# A nanobody against a Mesonia DUF4890 protein

The target is a DUF4890 domain-containing protein from Mesonia, possibly a single domain of it. Its site is mostly helical and rich in lysine and arginine. All structures and outcomes here are computed, with no binding measured.

Target sequence: MKKIILLLIAVFTFQLGQSQYRTDLAEASPRMEARADKQAKKLTKKLALNGEQPLLVKNKLTEFYVKRQEVIDADLSKEEKKKQIKALEINKLKEMRDILTQPQYDQLLKVEREMRQKRLEKRKSKMKAKKH

Starting nanobody: QVQLQESGGGLVQPGGSLRLSCSASGSISSIDVLGWYRQALGKQRELVANISSSGSIYYIDSVKGRFTISRDNAKNMVYLQMNSLKPEDTAVYFCNAYEVTLRGDIEEYDYWGQGTQVTVSS

Computed backbone of the complex, before any changes:
Amino acid sequence: MKKIILLLIAVFTFQLGQSQYRTDLAEASPRMEARADKQAKKLTKKLALNGEQPLLVKNKLTEFYVKRQEVIDADLSKEEKKKQIKALEINKLKEMRDILTQPQYDQLLKVEREMRQKRLEKRKSKMKAKKH
Amino acid sequence: QVQLQESGGGLVQPGGSLRLSCSASGSISSIDVLGWYRQALGKQRELVANISSSGSIYYIDSVKGRFTISRDNAKNMVYLQMNSLKPEDTAVYFCNAYEVTLRGDIEEYDYWGQGTQVTVSS
Repeated sequence: MKKIILLLIAVFTFQLGQSQYRTDLAEASPRMEARADKQAKKLTKKLALNGEQPLLVKNKLTEFYVKRQEVIDADLSKEEKKKQIKALEINKLKEMRDILTQPQYDQLLKVEREMRQKRLEKRKSKMKAKKH
Repeated sequence: QVQLQESGGGLVQPGGSLRLSCSASGSISSIDVLGWYRQALGKQRELVANISSSGSIYYIDSVKGRFTISRDNAKNMVYLQMNSLKPEDTAVYFCNAYEVTLRGDIEEYDYWGQGTQVTVSS
């Protein structure tokens, strides 16, 4: 399975390069954890998360951002990167089923659709969002 | 707007030490990660170290054990203690502030200082 093979770029974790890649993933972790934390706080409010759910969601989002960065950094074509990132997004939603109640999951799907629509609109109308 | 000002660069001999400081002015309460990057002549800017508001720290391998990043949250300062300096550490060092905001969706912002030169000459 292509997705499993590239997500299991943990294959690199099987060799001595494993500690270097794991170190690189951990080394990028502060920015990715910060992004995951903000997204988890947004979802906590929108989905009315409670108990351990906010932490579990943050952890899954952190894993997603780490794996997504690995795909971005890989020596792959742009089209293959898009394909694998889409697969990671699908897997993220599947893992959320184990954390969320059905009503929360249904709301998540609605939130994800709305966020995708807003990103598409911003891309079409705005040019430079990240220059300082 | 966040404005960053580096200081503490200079010329040192191999094996020497320098302490870089970065002060921030403006609205810094929302900054999630502070860090140091460097750019050697003819090369791309590379991350050196960063530190989150929760205390998570990262170093690139070439500086581990020699450099220490720290943050003073009360003063919104970040420091880079650079020990056992080598000629390959010669670069312009930049302070970076990273902010993640929610405005309908996740947005990321990077703020940069103007840089301070570190030169390690043999």

Numbering is sequential along each chain. The nanobody's CDR1 and CDR2 loops lie near target Pro30, while CDR3 runs along target Arg31 to Lys42 and reaches Arg119 and Lys122. Each mutant is made from, and compared with, the reference: the best design so far.

## The central helix and the Pro30 patch

What do V100Y and D105M do in CDR3?

Prediction: The mutant scores below the reference. Binder Val100 packs against target Ala34, Arg35 and Lys38, and binder Asp105 forms a salt bridge with target Arg119. The mutant has no reliable pose, so crowding by tyrosine and loss of charge are only possible explanations.

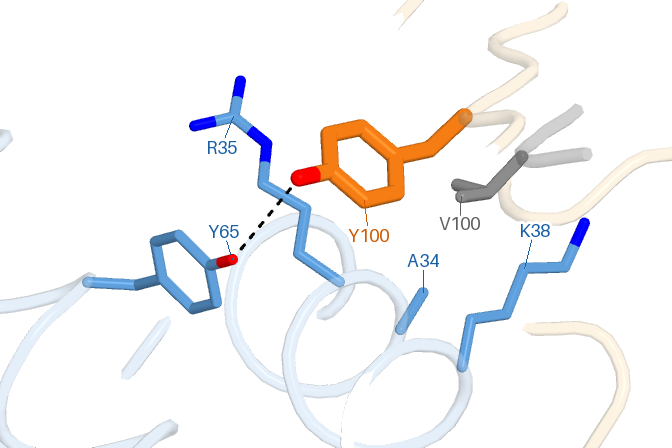
V100Y near target Ala34, Arg35 and Lys38, with the old side chain gray, the new one orange and target residues blue. In every panel, a dashed line is a polar contact in that particular model; the discussion ignores those that don't recur across predictions.

How do I51V and S56R fare in CDR2?

Prediction: This pair scores far above the reference and replaces it. Binder Ser56 only hydrogen-bonds to target Glu33. Arginine makes a salt bridge there, packs on target Ala28 and Pro30, and hydrogen-bonds to the Leu25 and Ala28 backbone. Binder Ser52 and Ser54 also gain bonds to Glu33. Val51 merely grazes Pro30, so arginine's reach is the likelier cause.

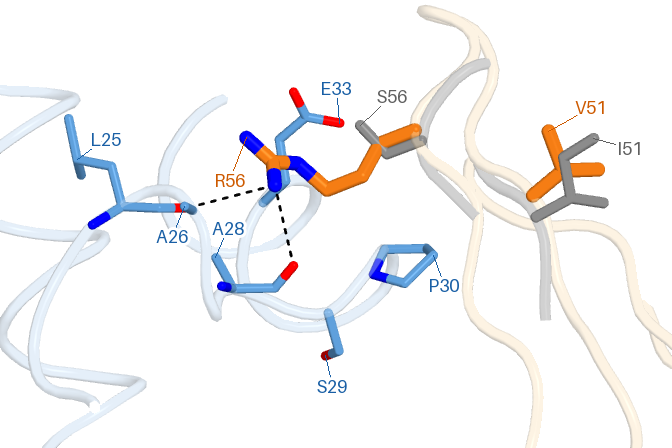
S56R and I51V with target Leu25, Ala28, Pro30 and Glu33.

What happens with S52T in CDR2 and Y98S in CDR3?

Prediction: The score falls far below the reference, with no dependable pose. In the reference, binder Ser52 touches target Pro30 and bonds to Glu33, while binder Tyr98 packs on target Arg31 and bonds to Arg35. Threonine's extra methyl may crowd, or the ring may be missed.

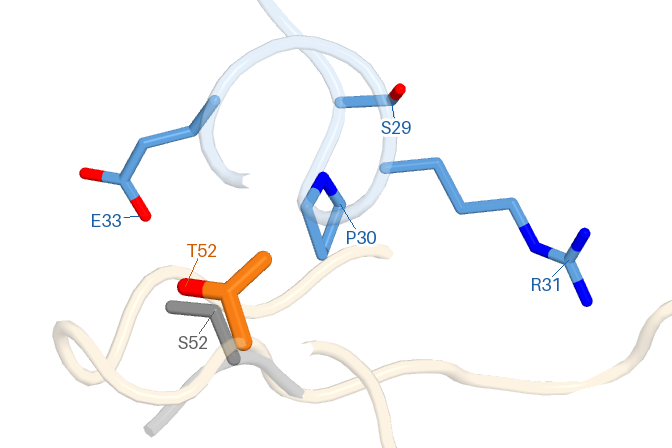
S52T laid onto the reference pose, near target Pro30, Arg31 and Glu33.

What about S30P in CDR1 with S52P?

Prediction: These prolines score far below the reference. Binder Ser30 only brushes target Lys38, but replacing binder Ser52 removes a hydroxyl suited to target Glu33. Either proline could also distort its loop, though the pose is too uncertain to tell.

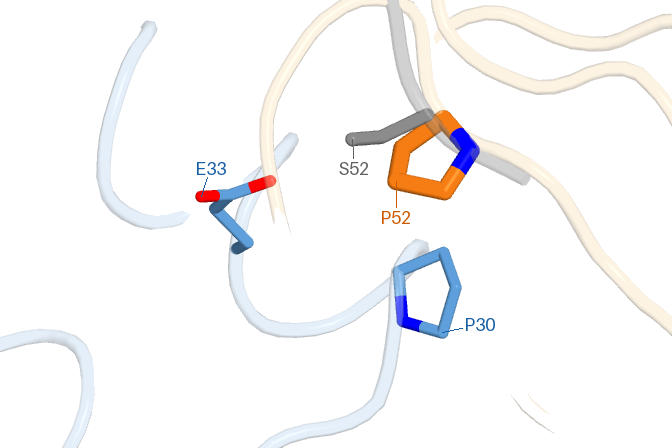
S52P laid onto the reference pose, beside target Pro30 and Glu33.

How does CDR2's Y58R do alongside Y98F?

Prediction: The mutant scores about level with the reference, which stays. Binder Arg58 keeps tyrosine's contact with target Pro30, adding Ser29 and a bond to the Glu27 backbone. Binder Phe98 still packs on target Arg31 but cannot bond to Arg35. The hydroxyl may be dispensable, or the effects may cancel.

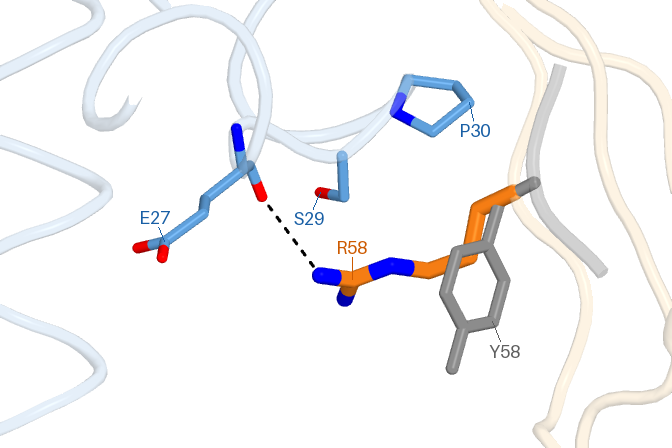
Y58R with target Glu27, Ser29 and Pro30.

What follows from V100Q and L102S in CDR3?

Prediction: The result is far below the reference, and no convincing pose emerges. Binder Val100 and Leu102 both rest on target Lys38, with Leu102 also on Lys42. Lysine has a long hydrocarbon stem, which polar replacements probably cover less well.

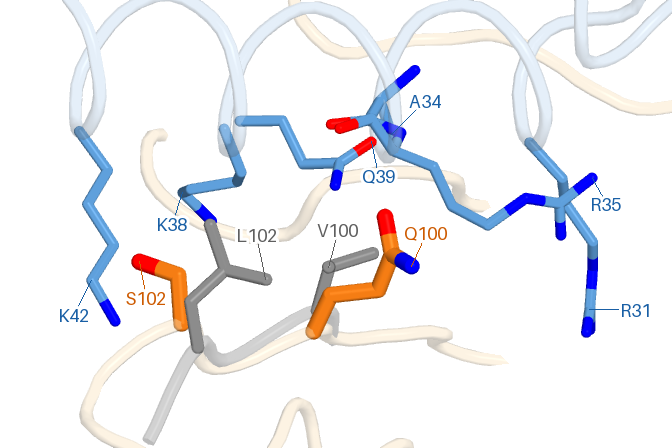
V100Q and L102S laid onto the reference pose, along target Ala34, Arg35, Lys38 and Lys42.

And V33E in CDR1 with L102Q?

Prediction: This mutant scores far below the reference and cannot be placed reliably. Binder Val33 packs on target Pro30 and Arg31, and binder Leu102 on target Lys38 and Lys42. Both spots plausibly need nonpolar packing, despite the positive charge nearby.

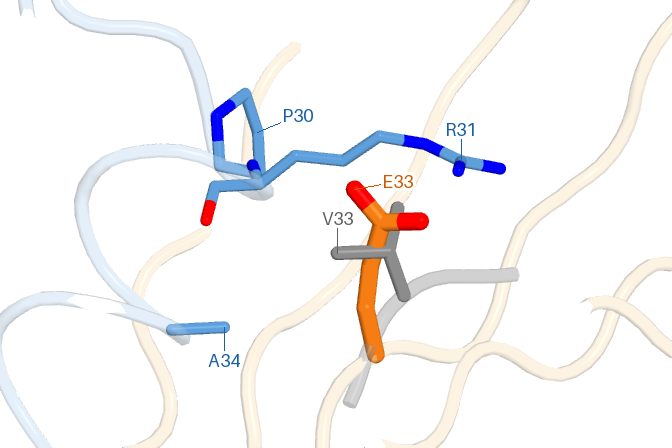
V33E near target Pro30, Arg31 and Ala34.

What do Y58H and CDR3's T101V bring?

Prediction: Together they score above the reference, and both are kept. Binder His58 packs on target Pro30 as tyrosine does, and position 101 has no stable target contact either way. Binder Ser30 gains a hydrogen bond to target Lys38, but the contacts do not clearly explain the gain.

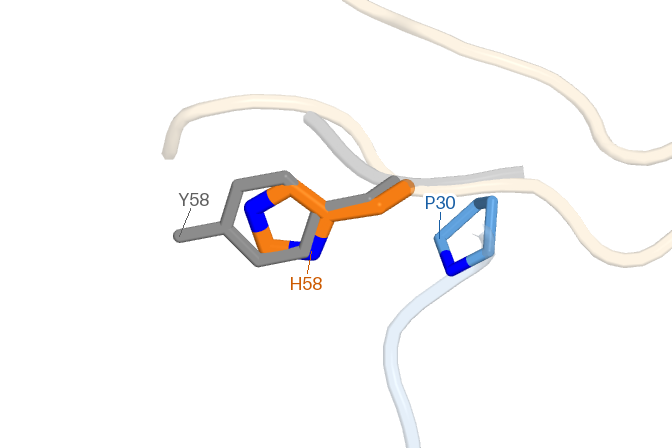
Y58H beside target Pro30.

## The CDR3 tip and the basic residues

How do V51I and G104D compare?

Prediction: They score about the same as the reference and are not kept. Binder Gly104 grazes target Met115, whereas aspartate forms a salt bridge with target Lys118. Binder residue 51 still just brushes target Pro30, and binder Ser30 loses its bond. The added charge pair brings no net benefit.

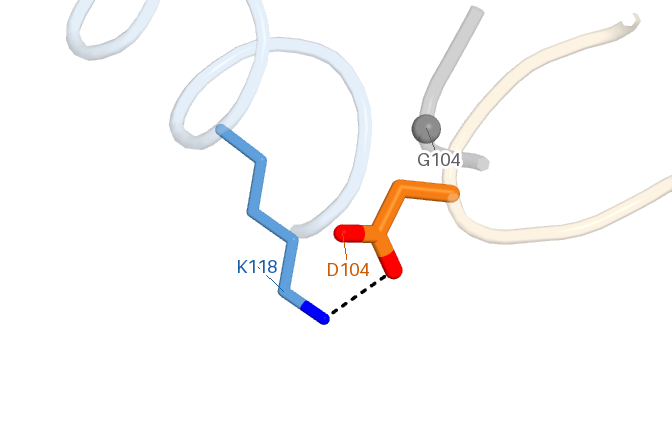
G104D with target Lys118.

What about S30A with G104Q?

Prediction: The score is essentially unchanged, so the reference stands. Binder Gln104 reaches target Lys118 and packs against it, while binder Ala30 lacks the hydroxyl that bonds to target Lys38. That bond appears to matter little, unless the new packing offsets its loss.

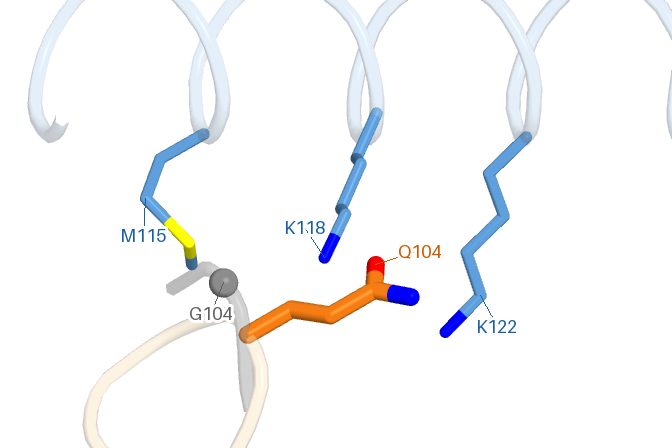
G104Q among target Met115, Lys118 and Lys122.

What do E107W and D110Y do in CDR3?

Prediction: The mutant lands far below the reference. Binder Glu107 and Asp110 form salt bridges with target Lys122 and Arg31, respectively. Tryptophan finds no lasting contact, and tyrosine keeps only a hydrogen bond. Binder Tyr37 and Asn96 also lose their bonds to Arg31. Although binder Asp105 gains a bridge to target Lys42, this basic surface probably suits the original acids better.

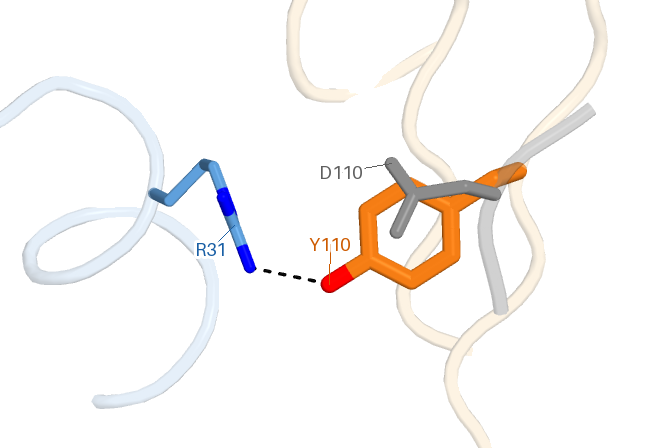
D110Y with target Arg31.

## CDR2 and the flanks of CDR3

What happens on reverting to the starting residues with V51I and H58Y?

Prediction: This mutant scores below the reference. Binder Tyr58 still packs on target Pro30, but binder Ile51 and Ser52 lose touch with it, and binder Tyr37 loses its bond to target Arg31. Since V51I also occurs in a level mutant, the smaller histidine ring may be what helps.

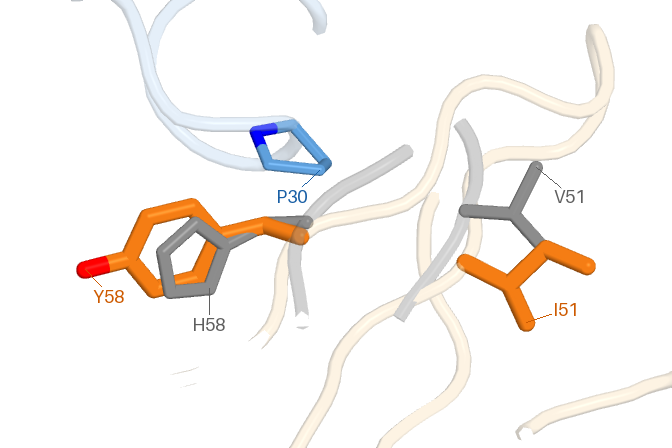
H58Y and V51I near target Pro30.

How do R56Y and G104T fare?

Prediction: The pair scores above the reference and takes its place. Binder Tyr56 gives up arginine's salt bridge and backbone bonds but still covers target Ala28, Pro30 and Glu33, suggesting that coverage matters more than charge. Binder Thr104 packs on target Lys118 and Arg119, and binder Asp105 gains a bridge to target Lys122. Either mutation could be responsible.

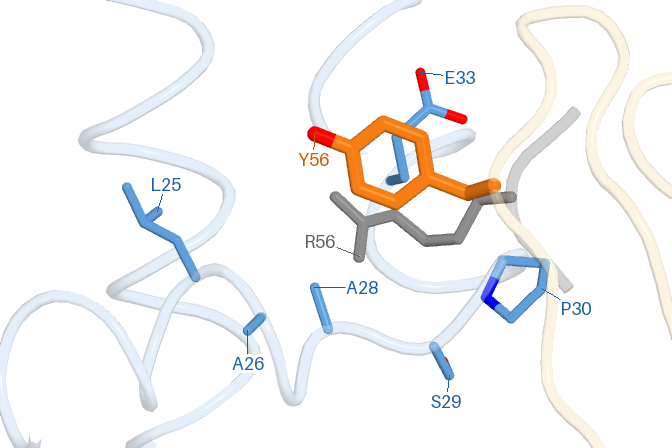
R56Y with target Ala28, Pro30 and Glu33.

What comes of S54D and Y56G in CDR2?

Prediction: The score drops far below the reference. Binder Ser54's bond to target Glu33 and binder Tyr56's packing both vanish, as do binder Ser52's contacts. Aspartate probably repels Glu33, and glycine has no side chain to cover the patch.

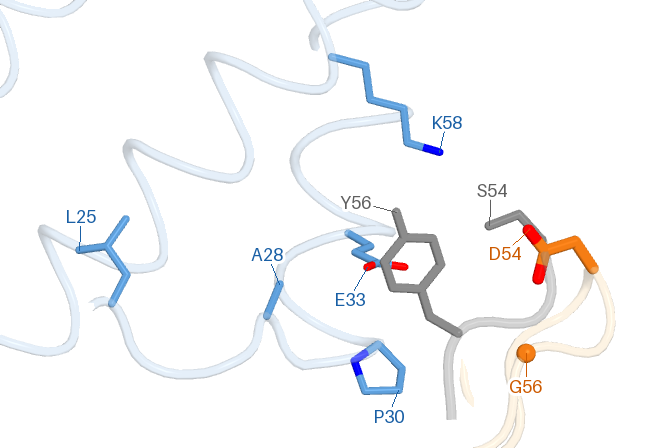
Y56G and S54D near target Ala28, Pro30 and Glu33.

What about Y56T with CDR3's E108Y?

Prediction: These mutations score below the reference. Binder Thr56 touches target Pro30 and bonds to Glu33 but no longer reaches Ala28. Binder Tyr108 packs on target Arg35 in place of glutamate's salt bridge, and binder Asp105 loses its bridge to target Lys122. Reduced coverage and lost charge pairing may both contribute.

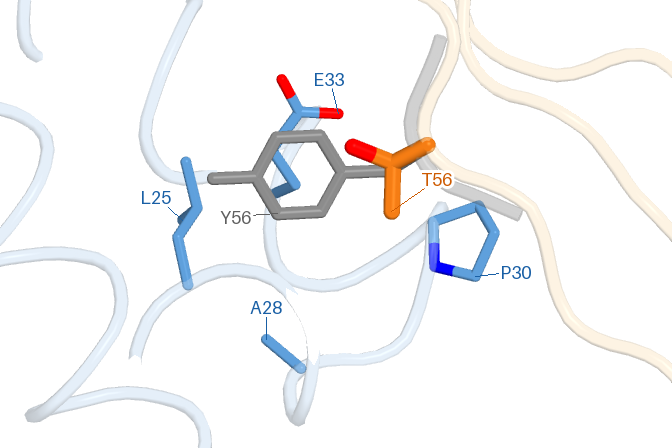
Y56T with target Ala28, Pro30 and Glu33.

How do L102R and I106V do in CDR3?

Prediction: The mutant scores far below the reference. Binder Leu102 packs on target Lys38, Gln39 and Lys42, whereas arginine contacts only Gln39, perhaps repelled by the lysines. Binder Val106 loses isoleucine's packing on Gln39 and just grazes target Arg35.

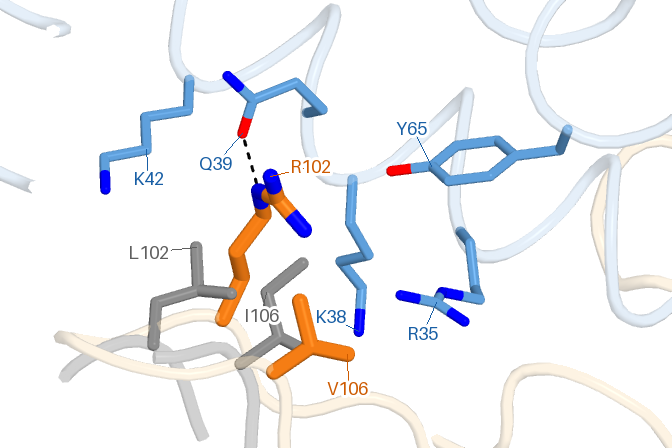
L102R and I106V near target Arg35, Lys38, Gln39 and Lys42.

## The whole interface

The best design carries I51V, S56Y, Y58H, T101V and G104T. It scores far above the start, with a confidently predicted interface.

Final nanobody: QVQLQESGGGLVQPGGSLRLSCSASGSISSIDVLGWYRQALGKQRELVANVSSSGYIHYIDSVKGRFTISRDNAKNMVYLQMNSLKPEDTAVYFCNAYEVVLRTDIEEYDYWGQGTQVTVSS

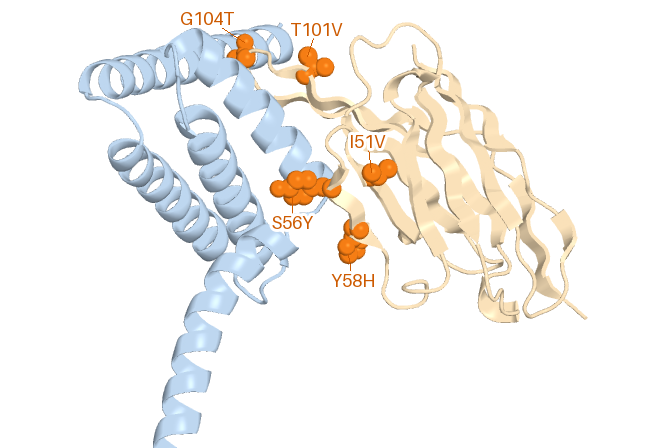
The final complex, with the target pale blue, the binder pale orange and side chains that differ from the start as orange spheres.

What does this target want from a binder?

Every mutant pairs two mutations, so individual preferences remain inferences. Around target Ala28, Pro30 and Glu33, the predictions favor a large side chain at binder position 56, tyrosine or arginine, supported by serines at 52 and 54, histidine at 58 and valine at 33.

Along the central helix, they favor an aromatic ring at binder position 98 and aliphatic Val100, Leu102 and Ile106 against target Ala34 to Lys42. Binder Glu108 and Asp110 supply acids for target Arg35 and Arg31, while Thr104 and Asp105 meet target Lys118, Arg119 and Lys122.

The predictions disfavor polar or charged replacements at binder positions 33, 100 and 102, threonine or proline at 52, an acid facing target Glu33, shrinking position 56, and exchanging CDR3's acids for bulky neutral residues.